# Designing a nanobody against a CENP-V/GFA domain protein

The target is a CENP-V/GFA domain-containing protein from Alphaproteobacteria.

Target sequence: MDKIYEGGCRCGAVRYKVEGAPQIVGLCHCAECRKETGSAFLHYADWPMDRFSVEGRYETYDGRSFCPRCGGTLFHLSEEESRAEIAIASLDAAPSAFTPHREGWIKRRESWLTACPEAEQFKEDPV

Starting nanobody, numbered sequentially like the target: DVQLQASGGGSVQAGGSLRLSCVASQNIDDFYLMGWYRQVPGSQRERVALINHYGAEYAGSVEGRFTISRDNAKNSIYLQMNNLKPEDSAVYYCRAVSSGSYWGQGTQVTVSS

Computed backbone of the complex, before any changes:
């Protein structure tokens, strides 16, 4: 029986679940992640789409889904790749069980942040 | 606490094979990622092979020659290393990642010409 991880927006109108282990866990400092979150980086993890479920009304801009009531950024769904990318900060549990193993767009990392320990460092997108 | 026990290193001539083993002290389903890294003195550890619950990925320098696998019943991962080259000589470390990152002790692989 795989573990269930639950999350959602700040106001509770959108709730999601992911089942089992993620495929990938990373940090991203790219400009889009910064603008989407209002943060210096995004902590994310990917699950197969069939391990993801959601309730509540969310809206999507260019694949990026958020709660229209409270503004919370939640996940990015890709039907083409059958992948659900979760914004880890939207999980209920903090700290999360998901240490990043890779860190992308480090050329945009704020000078006051240090590299994520033991994560593979990529100037731009991880490959 | 999480413990990883790596074994299977040794000396071999170029073109030979070795199989590394890493046994975890707990159910390896608890880790979203496990893998093998290697290090030569004076260098950073480099990724060799990673395995998650859905598949594996390899460093370009070992692709086609090395195979990572897992055996949940034995709480283990393995690295089958074929067609070994002198540049594969290093201390090999296994790693498991979940809410933290955990390392086994190294096992030395030495490939002579």
């Amino acid at each position: 029986m795989d573990k269930i991880y639950e999350g959602g927006c700040r106001c509770g109108a959108v709730r999601y679940k992911v089942e089992g282990a993620p495929q990938i866990v990373g940090l991203c400092h790219c400009a889009e992640c910064r603008k989407e979150t209002g943060s210096a980086f995004l902590h994310y993890a990917d699950w197969p789409m069939d391990r993801f479920s959601v309730e509540g009304r969310y809206e999507t801009y260019d694949g990026r889904s958020f709660c229209p009531r409270c503004g919370g950024t939640l996940f990015h769904l890709s039907e083409e790749e059958s992948r659900a990318e979760i914004a880890i900060a939207s999980l209920d549990a903090a700290p999360s069980a998901f240490t990043p193993h890779r860190e992308g767009w480090i050329k945009r990392r704020e000078s006051w942040l240090t590299a994520c320990p033991e994560a593979e460092q990529f100037k731009e997108d991880p490959v | 606490d999480v413990q990883l026990q790596a074994s299977g290193g040794g000396s071999v001539q170029a073109g030979g094979s070795l199989r590394l083993s890493c046994v975890a002290s707990q159910n390896i389903d608890d880790f979203y990622l496990m893998g093998w890294y290697r290090q030569v003195p004076g260098s950073q550890r480099e990724r060799v092979a990673l395995i998650n619950h859905y598949g594996a990925e390899y460093a370009g320098s070992v692709e086609g020659r090395f195979t990572i696998s897992r055996d949940n019943a034995k709480n283990s991962i393995y690295l089958q290393m074929n067609n070994l080259k002198p540049e594969d000589s290093a201390v090999y470390y296994c790693r498991a990642v979940s809410s933290g990152s955990y390392w086994g002790q190294g096992t030395q692989v030495t490939v002579s010409s």

All structures and binding effects described here are predicted by computer, not measured.

1. Q: Binder Y54, in CDR2, hydrogen-bonds to the backbone of target A21 and rests against A21, Q23 and P48. What does Y54→R do? A: It is predicted to destabilize the complex greatly, and no reliable binding pose emerges. A flexible, charged arginine is probably a poor substitute for a flat ring beside alanine and proline.

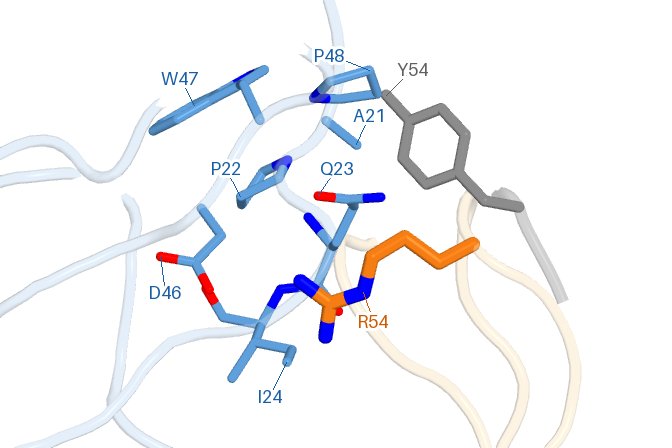
Y54→R overlaid on the earlier pose near target A21, Q23 and P48, with the old side chain gray, the new one orange and the target blue. Here and below, any dashes link polar atoms that lie close in one sampled model; the text counts only contacts that most of the models share.

2. Q: In CDR3, binder S101 hydrogen-bonds to target E118. How does S101→G fare? A: This candidate comes out behind in the prediction. Glycine makes no lasting contact with the target, which suggests that the serine hydroxyl is a useful partner for the glutamate.

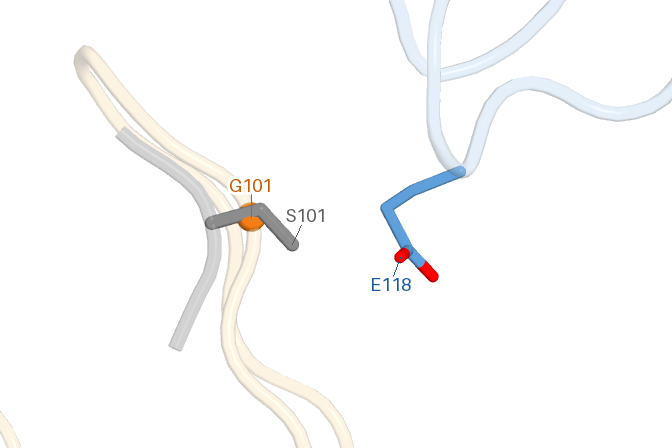
S101→G beside target E118.

3. Q: Binder Y32, in CDR1, lies against target P22 and V25 and hydrogen-bonds to H101 and the backbone of T99 and H101. What happens with Y32→K? A: It falls far behind in the prediction, with no dependable pose. Lysine likely brings a charge into a partly nonpolar site without reproducing the ring's fit.

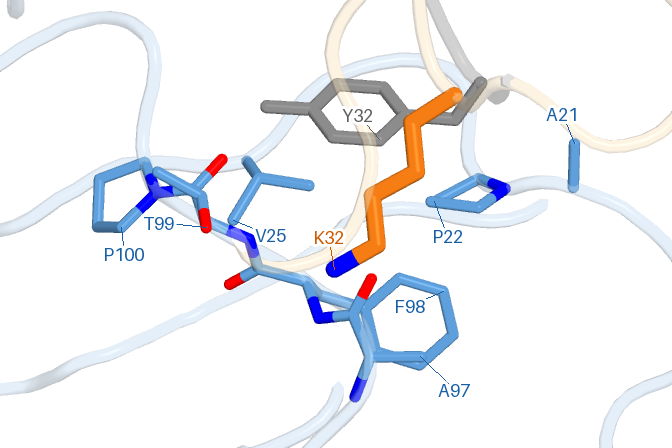
Y32→K overlaid on the earlier pose near target P22, V25 and T99.

4. Q: What about Y32→L, at the same binder tyrosine between target P22, V25, T99 and H101? A: This too is predicted to destabilize the complex severely, leaving the pose uncertain. Leucine is nonpolar but lacks the ring and hydroxyl, so hydrophobic character alone seems insufficient.

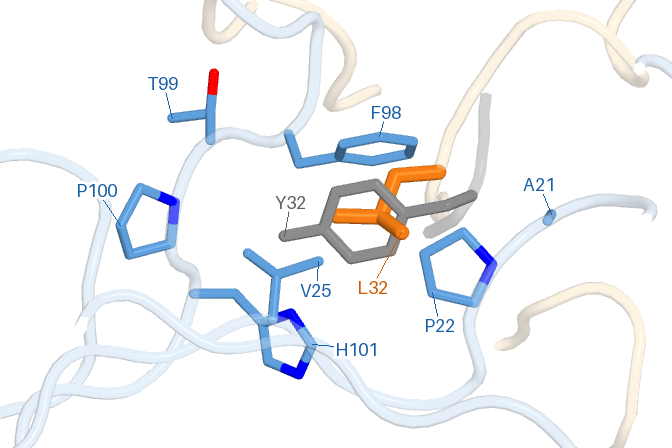
Y32→L among target P22, V25, T99 and H101.

5. Q: Binder S99, in CDR3, touches target A97 and uses its backbone to hydrogen-bond with A97 and T99, while binder S101 bonds to target E118. How does S99→R + S101→T do? A: The pair comes out far behind in the prediction, and the nanobody cannot be placed with confidence. A long arginine or a branched threonine might disturb the loop, but their effects cannot be separated.

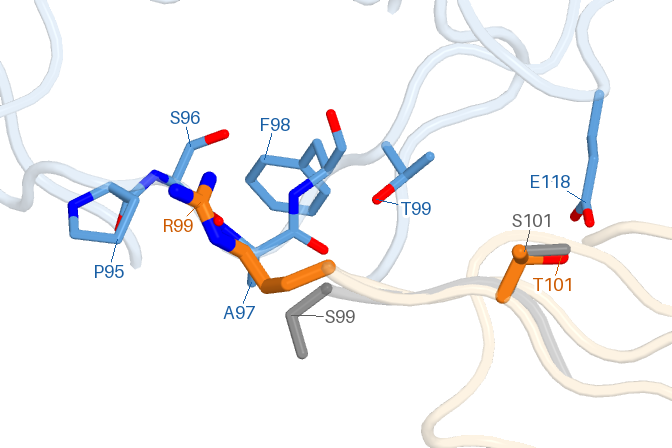
S99→R + S101→T overlaid on the earlier pose near target A97, T99 and E118.

6. Q: Binder S101 donates a hydrogen bond to target E118. What does S101→E do? A: A large destabilization is predicted, without a trustworthy pose. The mutation probably replaces that bond with repulsion between two negative side chains.

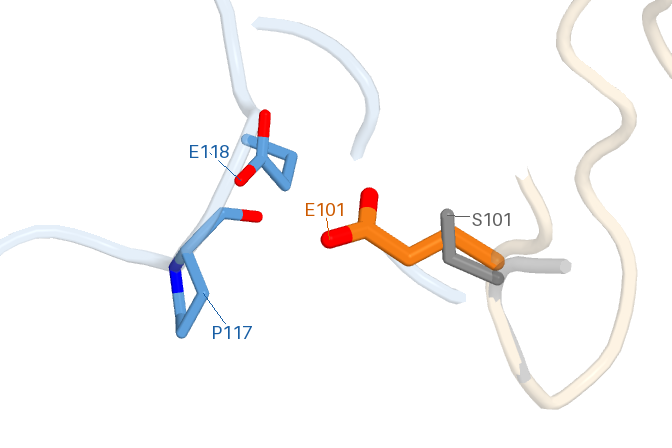
S101→E near target P117 and E118.

7. Q: Binder R95, in CDR3, forms a salt bridge with target E118 and bonds to its backbone, and binder S99 contacts target A97 and T99. What follows from R95→G + S99→A? A: The candidate comes out behind in the prediction. Binder A99 keeps the serine's contacts, but G95 has no steady partner, and S101 now touches E118 without hydrogen-bonding. The weakened hold on E118 is the likelier cause, though neither mutation is tested alone.

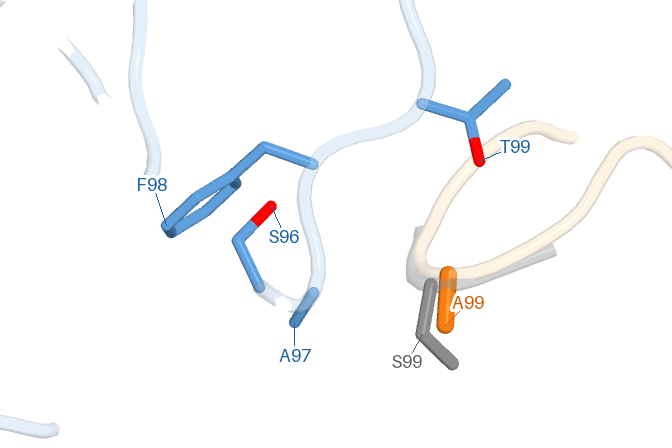
The S99→A mutation beside target A97, F98 and T99.

8. Q: Binder S98 and S99 both hydrogen-bond through their backbones to target T99, and S99 also touches and bonds to target A97. How does S98→W + S99→D fare? A: It is predicted to stabilize the complex, and both mutations enter the best design so far. Binder W98 keeps its backbone bonds and lies against target Y5, A97 and F98. D99 keeps the T99 bond but loses A97, while binder Y32 gains contact with target I24. The large indole may bury more surface, but the credit belongs to the pair.

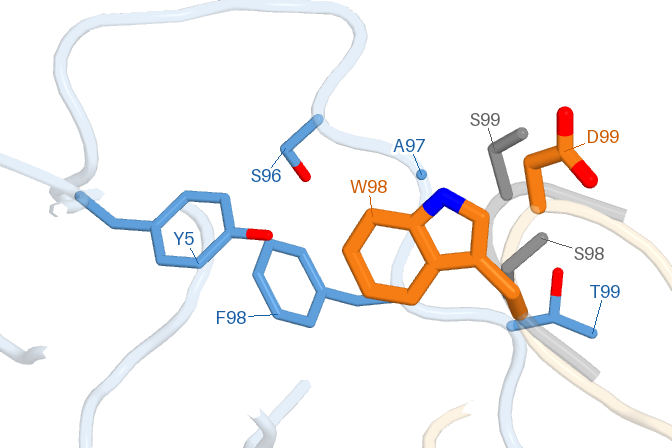
S98→W + S99→D near target Y5, A97, F98 and T99.

9. Q: Binder H53, in CDR2, rests against target A21. What does H53→R do? A: It comes out behind the best design so far in the prediction. Arginine forms a salt bridge with target D2, and binder Y32 and W98 gain contacts, but binder N52 and Y54 lose packing against target Q23 and A21, respectively. The new charge pair apparently does not repay a looser CDR2.

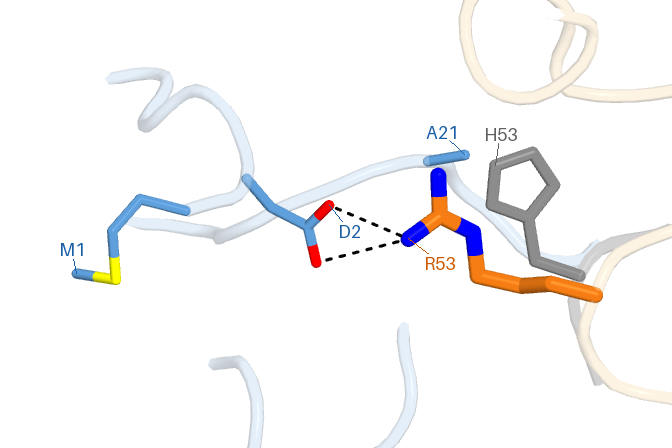
H53→R near target D2 and A21.

10. Q: Binder L50, in CDR2, only grazes target H101. What happens with L50→E? A: The mutation is predicted to destabilize the complex. Glutamate makes just as little contact with H101, so the contacts do not explain the result.

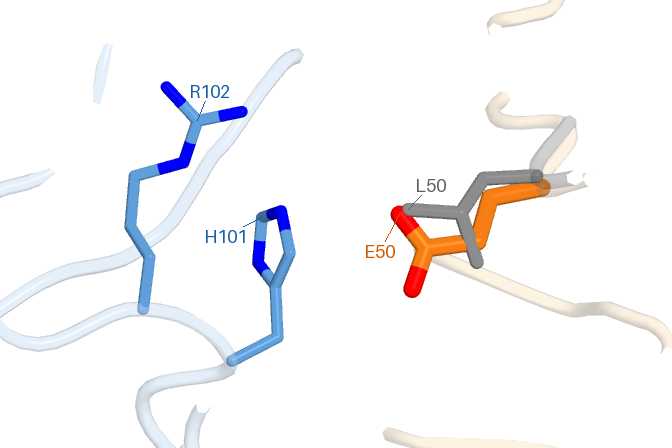
L50→E near target H101 and R102.

11. Q: Binder R95 touches target E118 and bonds to its backbone, while binder D99 makes a backbone bond to target T99. How does R95→Y + D99→S do? A: The prediction puts it behind. Binder Y95 touches and hydrogen-bonds to target H101 instead of E118, and S99 regains target A97. Binder Y37 gains a bond to target E120, but binder Y32 loses its bond to H101, and binder R47 sits near the like-charged target R102. This rearrangement seems a poor trade, with neither mutation isolated.

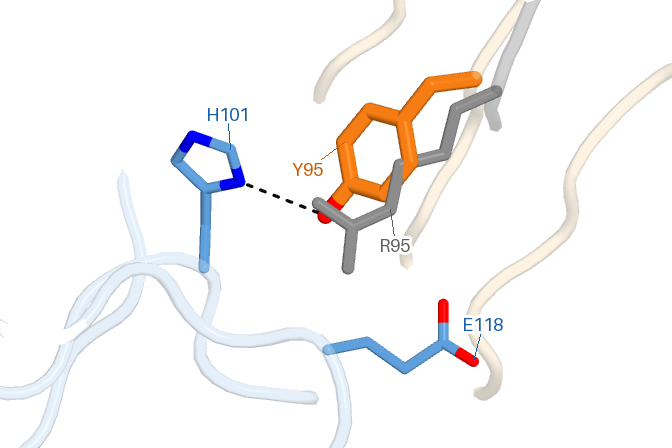
The R95→Y mutation near target H101 and E118.

12. Q: Binder V97, in CDR3, sits against target T99. What does V97→M do? A: It comes out ahead in the prediction and joins W98 and D99 in the best design so far. Methionine touches both target T99 and H101, and binder R95 regains its salt bridge with target E118. Binder W98 loses its packing on target Y5 and A97, and binder W103 its bond to E118. The longer, flexible side chain probably fills the space along this target loop better.

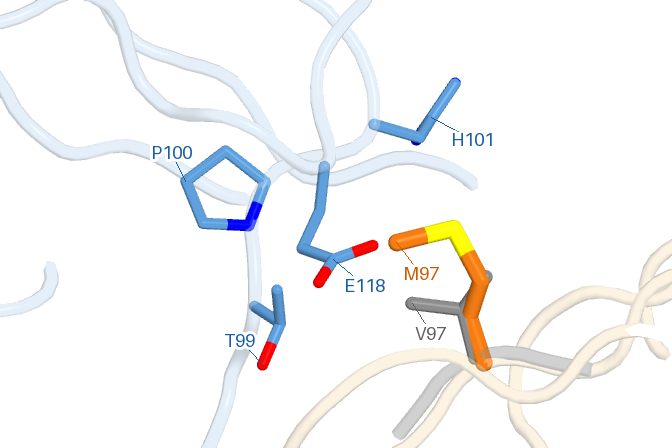
V97→M beside target T99, H101 and E118.

13. Q: Binder Y32 touches target P22, V25 and T99 and hydrogen-bonds to T99 and H101, while binder R95 pairs with target E118. What comes of Y32→F + R95→S? A: The complex is predicted to be much less stable. Binder F32 keeps only P22 and V25, and S95 has no persistent contact, although binder W103 regains its bond to E118. Removing two polar anchors together likely explains the loss, but their shares are unknown.

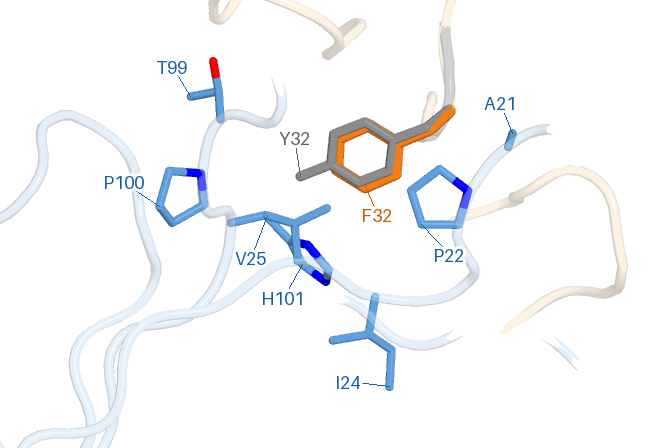
The Y32→F mutation among target P22, V25, T99 and H101.

14. Q: Binder N52, in CDR2, touches target Q23 and hydrogen-bonds to its backbone. How does N52→R fare? A: It lands far behind in the prediction, with no convincing pose. Arginine may be too long for a spot where asparagine sits close to the target strand.

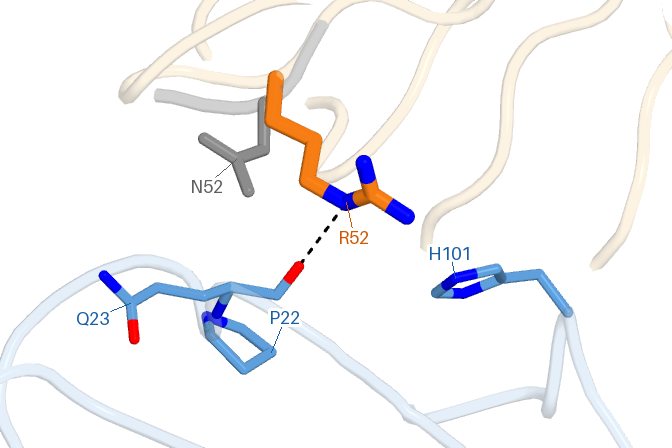
N52→R near target P22, Q23 and H101.

15. Q: Binder L33, in CDR1, leans on target H101. What does L33→H do? A: It is predicted to destabilize the complex sharply, and the binding pose is unresolved. A rigid, polar ring may fit against H101 less well than leucine does.

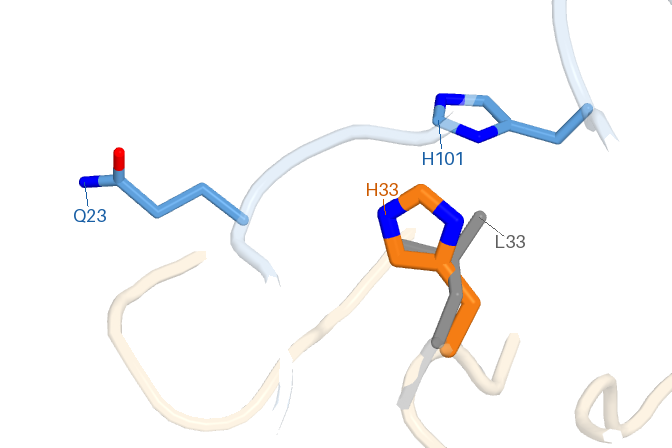
L33→H near target Q23 and H101.

16. Q: Binder H53 touches target A21, and binder W98 makes a backbone bond to target T99. What happens with H53→L + W98→M? A: This candidate trails by a wide margin in the prediction. Binder L53 hardly reaches A21, while M98 keeps backbone bonding to T99 and touches target F98. These modest contact changes do not account for so large a loss, and either mutation could be responsible.

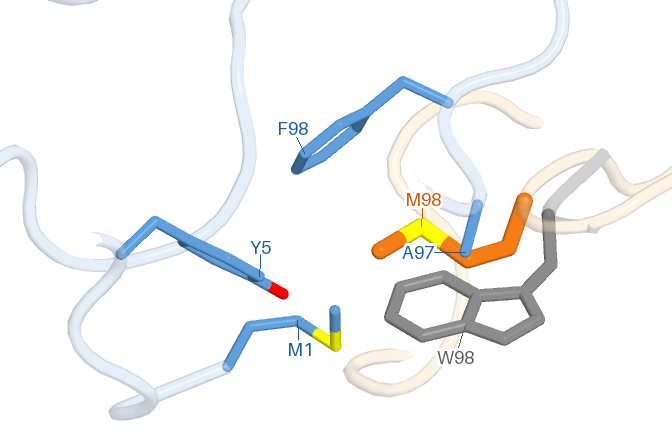
The W98→M mutation near target Y5, A97 and F98.

17. Q: Binder Y32 spans target P22, V25, T99 and H101, and binder S101 touches and bonds to target E118. How does Y32→F + S101→R do? A: Strong destabilization is predicted, and no reliable pose is found. Phenylalanine lacks tyrosine's hydroxyl, and arginine may be too bulky despite its complementary charge, but the pair cannot show which matters more.

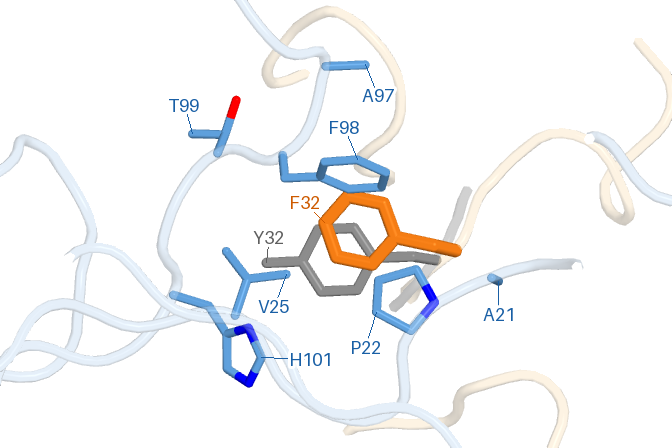
The Y32→F mutation near target P22, V25, T99 and H101.

The best design overall is candidate 12, which carries V97→M + S98→W + S99→D and comes out far ahead of the starting nanobody in the prediction, with a confidently modelled interface.

Final sequence: DVQLQASGGGSVQAGGSLRLSCVASQNIDDFYLMGWYRQVPGSQRERVALINHYGAEYAGSVEGRFTISRDNAKNSIYLQMNNLKPEDSAVYYCRAMWDGSYWGQGTQVTVSS

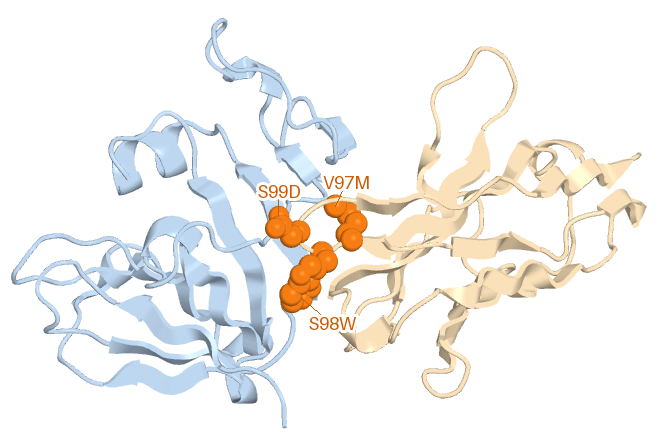
The whole final complex, with the target pale blue, the binder pale orange and the side chains that differ from the start as orange spheres.

So what does this target want from a binder? The predictions favor tyrosine at binder position 32, with a ring for target P22 and V25 and a hydroxyl to bond with the T99–H101 loop, and nonpolar L33 against target H101. In CDR2, they favor compact N52 and the rings of H53 and Y54 along target A21–Q23.

On the acidic side of the site, they favor positive R95 and small, hydrogen-bonding S101 facing target E118. Binder framework residue R47 also pairs with target E120, though it is never mutated. The predicted gains come from CDR3: flexible, nonpolar M97 against target T99 and H101, and W98 with D99 as a pair, while the binder backbone stays bonded to T99.

The predictions argue against arginine at binder positions 52–54, glutamate at 50 or 101, histidine at 33, and giving up Y32 or the contacts with target E118.